# A nanobody against an AlpA family regulator

Our target is an AlpA family transcriptional regulator from Comamonadaceae, possibly a single domain of it. The site spans helices and loops, offering hydrophobic side chains, exposed backbone and some positive charge.

Target sequence: MNMQASTALPPVHRISTACEKLAISRATIYRMAKAGTIEIIKVGKGSARVTDASLRQLLTSKIVAPD

Starting nanobody: QVQLQESGGGLVQAGGSLRLSCAASGRIGSINLTGWYRQAPGKERELVATIHEFLRPLYADSVRGRFTIARDNAKNTVYLQMNSLNPEDTAVYYCNAERSANAGGNSPEYWGQGTQVTVSS

Structure prediction before any mutation:
């Protein structure tokens, strides 16, 4: 939300950051995007980002479990 | 090195079901992600479903609700249960596995040889 007191730009991540956090390859990230399981947006020539919202949707349905 | 062997493909009538298997062997200890892809004639290979060590299973929009991916760790085998099949599901189905990617997003990946699924109308 606005807990960081910042201008409301949509949260996005570099492709390399998504790869690191998920421990999955760059090739697979793009295949997932084509399949509709994550969202990638272009922010310039040769520059792409993964939306934070789509990364969060990859979490298990048991997010409300303890720990 | 990792070897992947698909099985379970075949000819089925529309509305029917098939279960594909992908058995993994070799140096499998660092495999992090296993998935199914498919390629219909004249089309690009597309992701169908993936199963990850700690993320929820993921499905392409075109198969969600009809296909289910599952893992049997004791047999090092990943399954794809395909229900309510229609002719658009006709393709060669490939198993894919990759090791945990490094910070640069690079990882060795491995492919099976494919198994044909044909759905007749």

Every structure and outcome here is computed rather than measured. Numbering is sequential along each chain, not an antibody scheme.

At the start, the binder's CDR1 meets target A23, I24 and T28, while CDR2 covers target L22, M32 and L58. Binder E44 and E109 form salt bridges with target K34 and R31, respectively. We build each design from the baseline, the best so far, and only an improvement replaces it.

## CDR3 and CDR2

We begin with A103Q in CDR3, where the alanine grazes target S16 and E20. Once it is made, the binder is predicted to grip about as tightly as the baseline does. The glutamine finds no lasting partner, so its extra reach seems to add little.

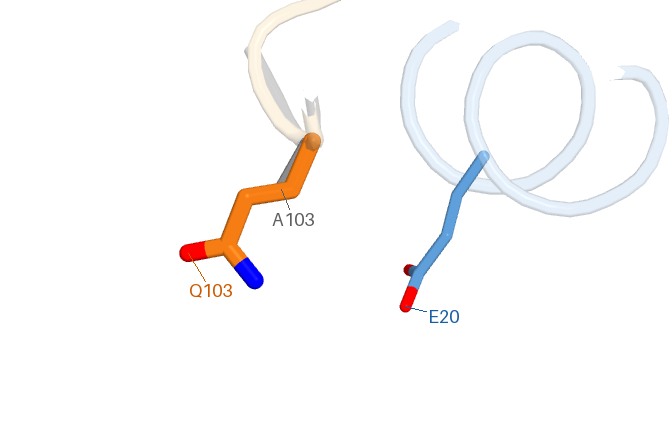
A103Q near target E20, with the old side chain gray, the new one orange and target residues blue. Dashes in these pictures mark polar contacts in a single prediction; the description keeps to bonds found in a majority of the models.

Nearby, G105D replaces a glycine whose backbone hydrogen-bonds to that of target R26. The model suggests that this leaves affinity lower than before. No reliable pose emerges; perhaps the loop needs glycine's flexibility here.

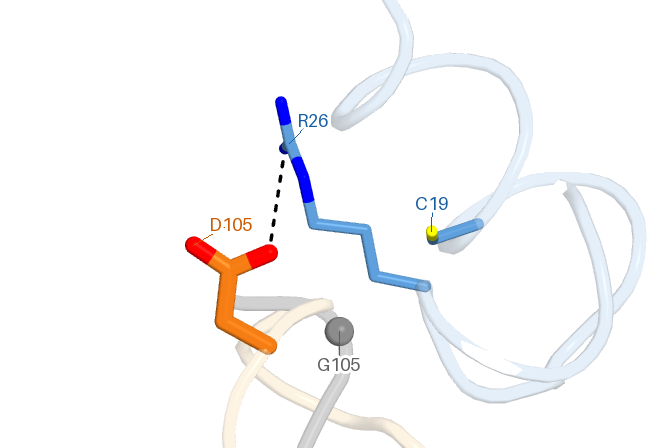
G105D with target C19 and R26.

F54Y/N96D changes two light contacts: CDR2's F54 brushes target K21, L22 and T60, and CDR3's N96 brushes target R31. Under this pair, predicted affinity goes down. The binder's placement becomes uncertain, and we cannot separate the two effects.

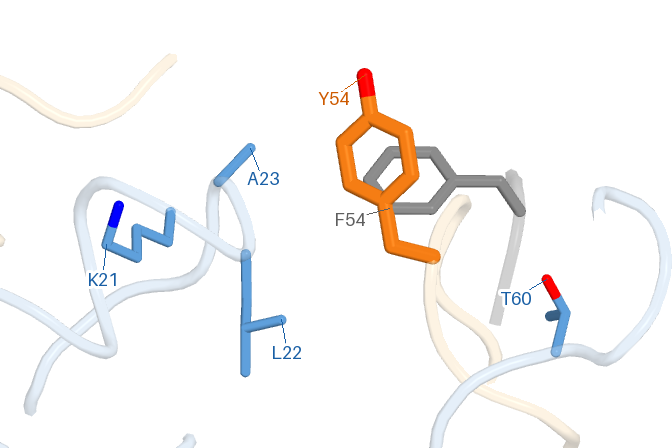
F54Y with target K21, L22, A23 and T60.

Now take R56K in CDR2. The arginine hydrogen-bonds to the backbone of target Q57, pairs backbones with target L58 and rests against T60. With lysine, the binder is expected to hold about as tightly as the baseline. Lysine lies against target S61 instead, suggesting that the original contacts are replaceable.

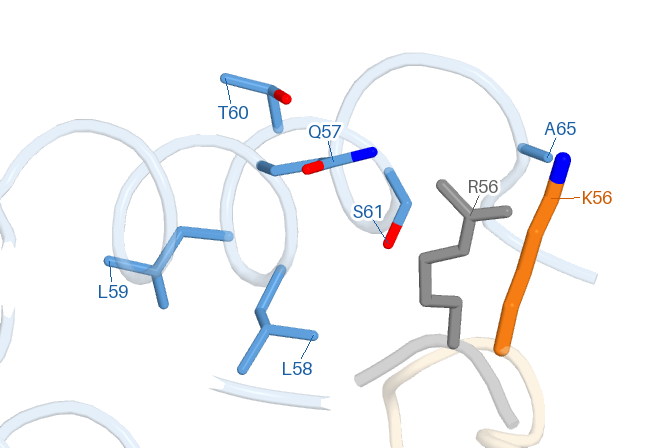
R56K with target Q57 through S61 and A65.

P57L/S107H changes a CDR2 proline with no stable contact and a CDR3 serine that skims target S25. The model suggests that affinity ends up higher than before. Binder L57 still has no steady partner, but H107 lies along target A23, I24 and S25 and hydrogen-bonds to the I24 backbone. That may outweigh the backbone bonds lost at binder A101 and G105, though neither substitution is tested alone. Both enter the baseline.

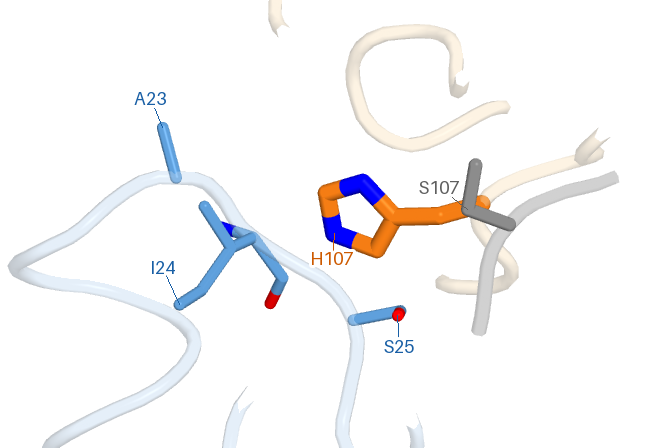
S107H with target A23, I24 and S25.

## The hydrophobic patch and its surroundings

Consider L58W/N106G. Binder L58 sits against target M32 and L58, while N106 in CDR3 has no persistent contact. Under these substitutions, computed affinity drops sharply. The model cannot place the binder with confidence. Tryptophan may be too large, or glycine may loosen CDR3.

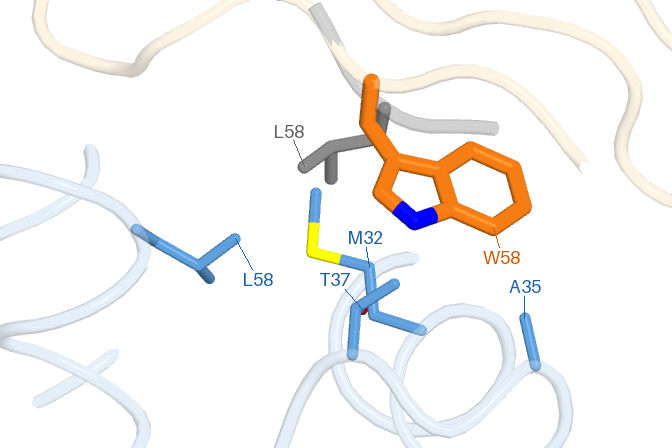
Binder L58W with target M32, A35, T37 and L58.

R56Y replaces the arginine that now bonds to the backbone of target Q57 and touches S61. Once it is made, the binder is predicted to grip about as tightly as the baseline does. Tyrosine hydrogen-bonds to the backbone of target L22 and covers L22, M32 and L58. Contacts elsewhere come and go, with binder H52 losing its own bond to target L22, so gains and losses may cancel.

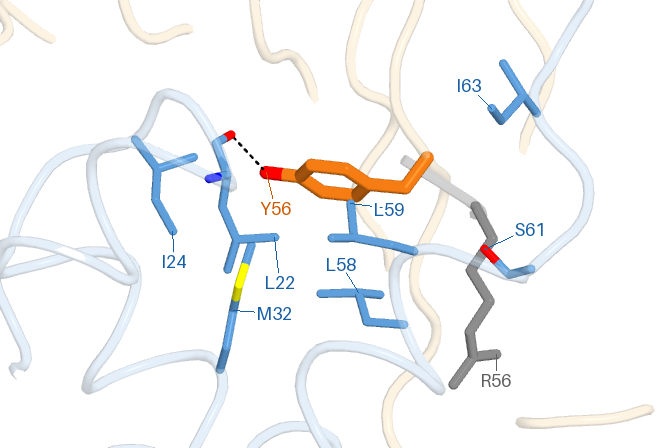
R56Y with target L22, I24, M32 and L58.

L55V/L57Y replaces two CDR2 leucines, the first touching target L22, L58 and L59, the second lacking a steady partner. The model suggests that this leaves affinity lower than before. Valine keeps only target L58, while tyrosine reaches target A65 and P66. The new peripheral contact may not repay the lost packing, though either substitution could be responsible.

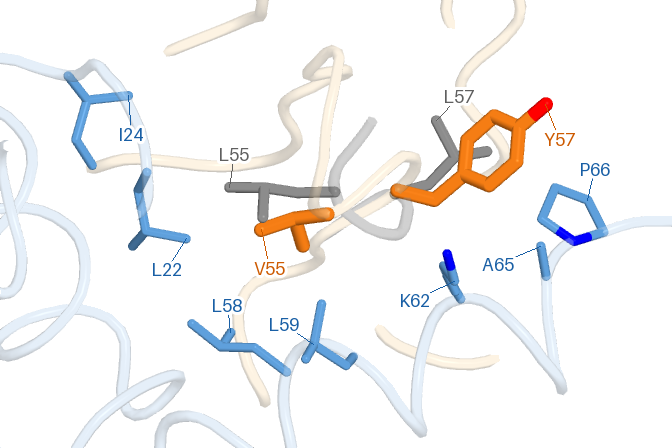
L55V/L57Y with target L22, L58, L59, A65 and P66.

Next is L58W alone, again replacing the CDR2 leucine that meets target M32 and L58. Under this substitution, predicted affinity falls steeply, and no dependable pose is found. Tryptophan is therefore enough to do the damage without N106G, probably because its double ring cannot fit this part of the patch.

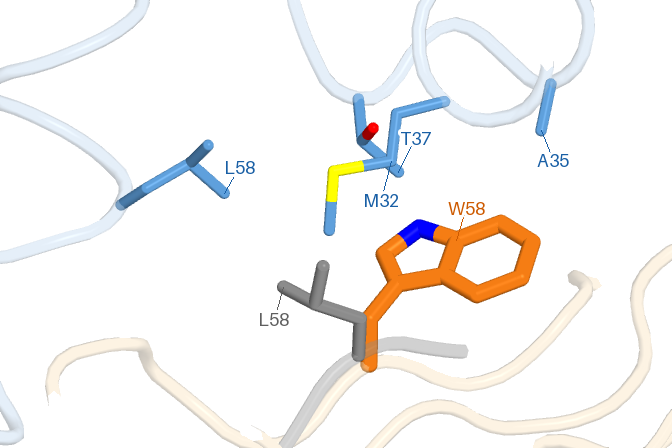
Binder L58W alone, with target M32, A35, T37 and L58.

N96T changes the asparagine at the base of CDR3, which only grazes target R31. Once it is made, the binder is expected to grip far more loosely than the baseline. The complex has no trustworthy arrangement. So faint a contact does not explain the loss; the asparagine may help shape the binder itself.

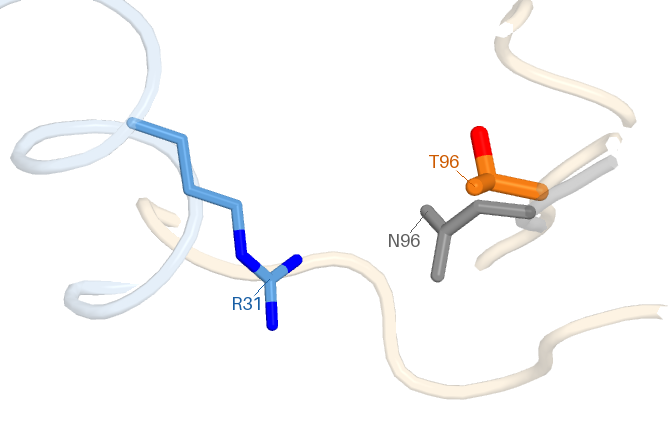
N96T laid onto the baseline's pose, beside target R31.

In F54Y/R56F, the original F54 rests on target L22, A23 and L59, while the arginine engages target Q57 and S61. The model suggests that affinity stays about where it was. Binder F56 settles against target L22, I24, M32 and L58, but Y54 merely skims target K62 and I63. One ring appears to take over from another on the hydrophobic surface, with little net gain.

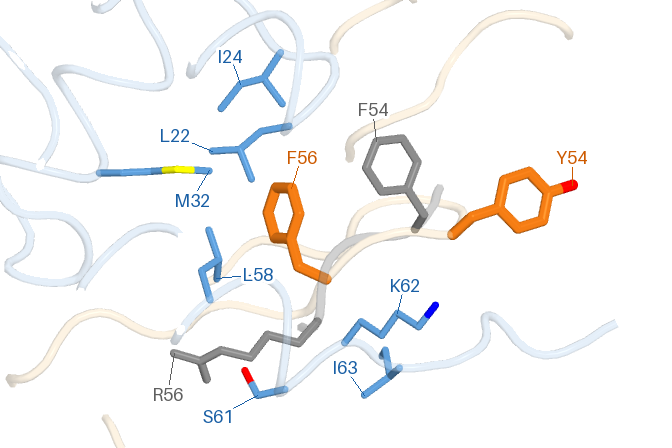
F54Y/R56F with target L22, I24, M32, L58, K62 and I63.

N32M/L55M replaces a CDR1 asparagine that hydrogen-bonds to the backbone of target A23, and the CDR2 leucine on target L22, L58 and L59. Under this pair, computed affinity goes down. Binder M55 spreads over target L22, I24, M32 and L58, while binder M32 hardly reaches target A23. Methionine's side chain cannot donate the asparagine's hydrogen bond, a plausible cost that this pair does not isolate.

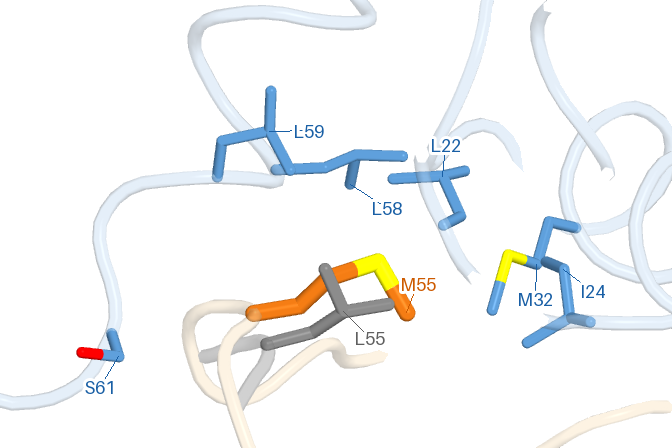
L55M with target L22, I24, M32, L58 and L59.

## The CDR2 turn and its neighbours

F54L/N96Y removes the ring lying on target L22, A23 and L59, along with the asparagine near target R31. Once both are changed, the binder is predicted to hold more loosely than the baseline. Leucine touches target L59 and K62 and bonds to K62 through its backbone. Tyrosine hydrogen-bonds to target T28, while binder L33 loses its contact there. Every design that changes binder N96 has fared worse, which casts suspicion on that position.

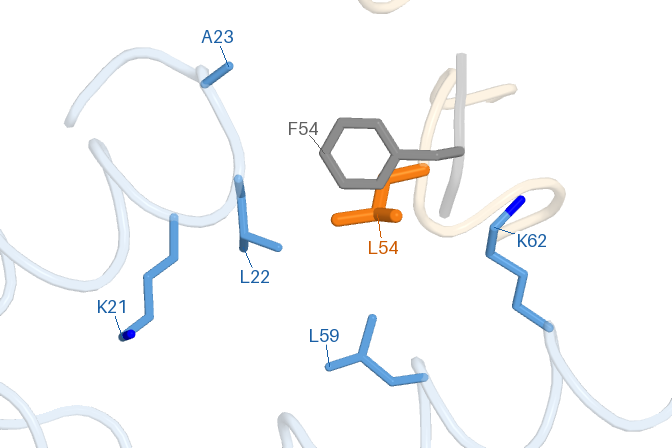
F54L with target K21, L22, A23, L59 and K62.

F54H changes that same phenylalanine, still against target L22, A23 and L59. The model suggests that it leaves affinity higher than before, and it joins the baseline. Histidine makes no lasting contact; binder R56 gains packing against target Q57, and binder H107 loses it against target A23. These contacts do not explain the gain, although a more polar residue may suit this edge of the interface.

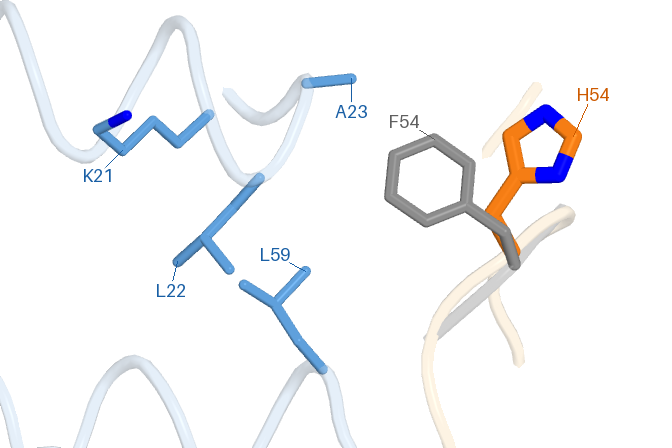
F54H with target K21, L22, A23 and L59.

Now consider L55G/L58F. Binder L55 currently touches target L22 and L59, and binder L58 touches target M32, T37 and L58. Under this pair, predicted affinity goes up, and both are carried forward. The pose shifts: glycine just brushes target K62, and phenylalanine meets target M32, A35 and L58. Some contacts go, but binder Y37 gains a hydrogen bond to target R31, and binder R56 gains one to the backbone of target L22. A single ring may fit where tryptophan could not, perhaps with glycine letting the loop adjust, but we cannot divide the credit.

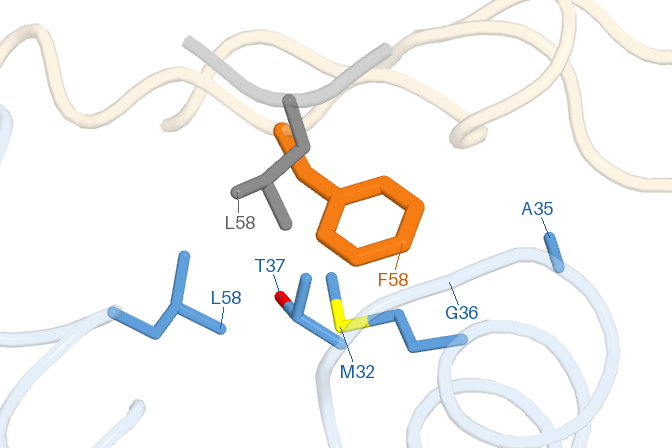
Binder L58F with target M32, A35, G36, T37 and L58.

H54A trims a histidine that has no steady partner on the target. Once it is made, the binder is expected to grip more tightly than the baseline does, so it is kept. Alanine has no partner either, but its surroundings rearrange. Binder R56 moves its hydrogen bond from the backbone of target L22 to that of L59, the backbone of binder Y59 bonds to target T37, and framework L47 regains target A35. The benefit seems indirect, with a small side chain letting CDR2 settle.

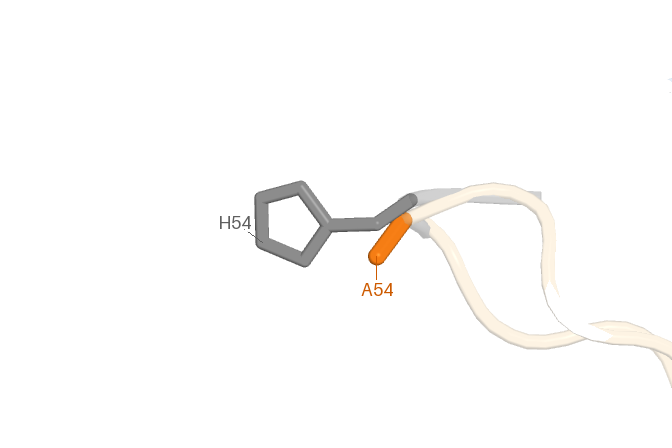
H54A, with no target residue close enough to be drawn.

## CDR1 and the CDR2 strand

L33Y changes the CDR1 leucine resting against target I24. The model suggests that this leaves affinity far lower than before. No convincing pose remains; a long, rigid side chain with a polar tip probably crowds this hydrophobic contact.

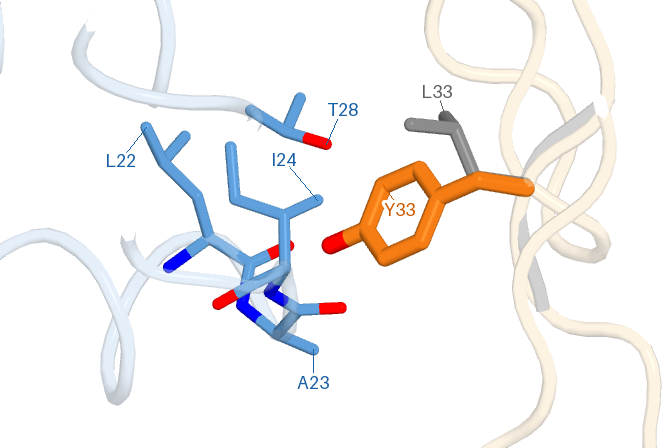
L33Y laid onto the baseline's pose, with target L22, A23, I24 and T28.

R56I/Y59A changes two CDR2 residues. The arginine hydrogen-bonds to the backbones of target L58 and L59 and lies against L59, while the tyrosine's backbone bonds to target T37. Under this pair, computed affinity drops sharply. Isoleucine touches both target leucines without the hydrogen bonds, alanine makes no stable contact, and binder H52 loses its bond to target A23. Losing these polar anchors is a likely cause, though either substitution could dominate.

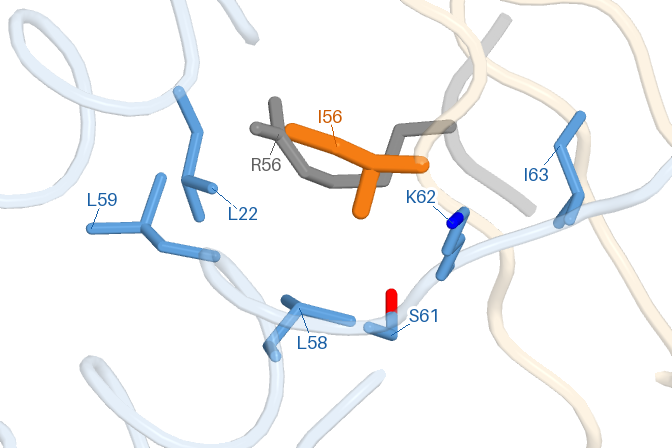
R56I with target L22, L58, L59, S61, K62 and I63.

## The whole interface

The best design carries F54A/L55G/P57L/L58F/S107H. It is predicted to bind far better than the starting nanobody, and its interface is modelled with confidence.

Final nanobody: QVQLQESGGGLVQAGGSLRLSCAASGRIGSINLTGWYRQAPGKERELVATIHEAGRLFYADSVRGRFTIARDNAKNTVYLQMNSLNPEDTAVYYCNAERSANAGGNHPEYWGQGTQVTVSS

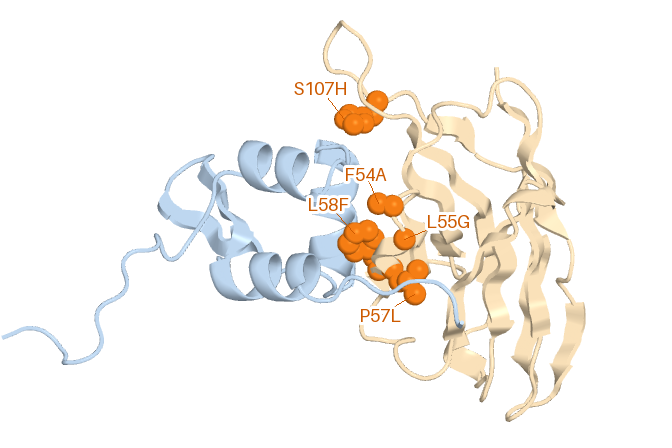
The final complex, with the target pale blue, the binder pale orange and side chains that differ from the start as orange spheres.

So what does this target want? The predictions favor a hydrophobic centre of measured size: binder F58 on target L22, M32, T37 and L58, binder L33 on target I24, and framework L47 on target R31, M32 and A35.

Around it, they favor polar side chains that reach exposed backbone. Binder N32 and H52 bond to the stretch at target L22 and A23, and binder R56 to target L58 and L59, although lysine and aromatic rings were tolerated at 56 in earlier baselines. In CDR3, E98 bonds to target S25 and T28, and H107 covers target I24 and S25. Acidic binder E44 and E109, never varied here, pair with target K34 and R31, and binder Y37 also bonds to that arginine.

In the CDR2 turn, the predictions favor small residues: alanine at 54 and, alongside F58, glycine at 55. They argue against tryptophan at binder 58, tyrosine at 33, aspartate at 105, replacing N96, and giving up R56 and Y59 together.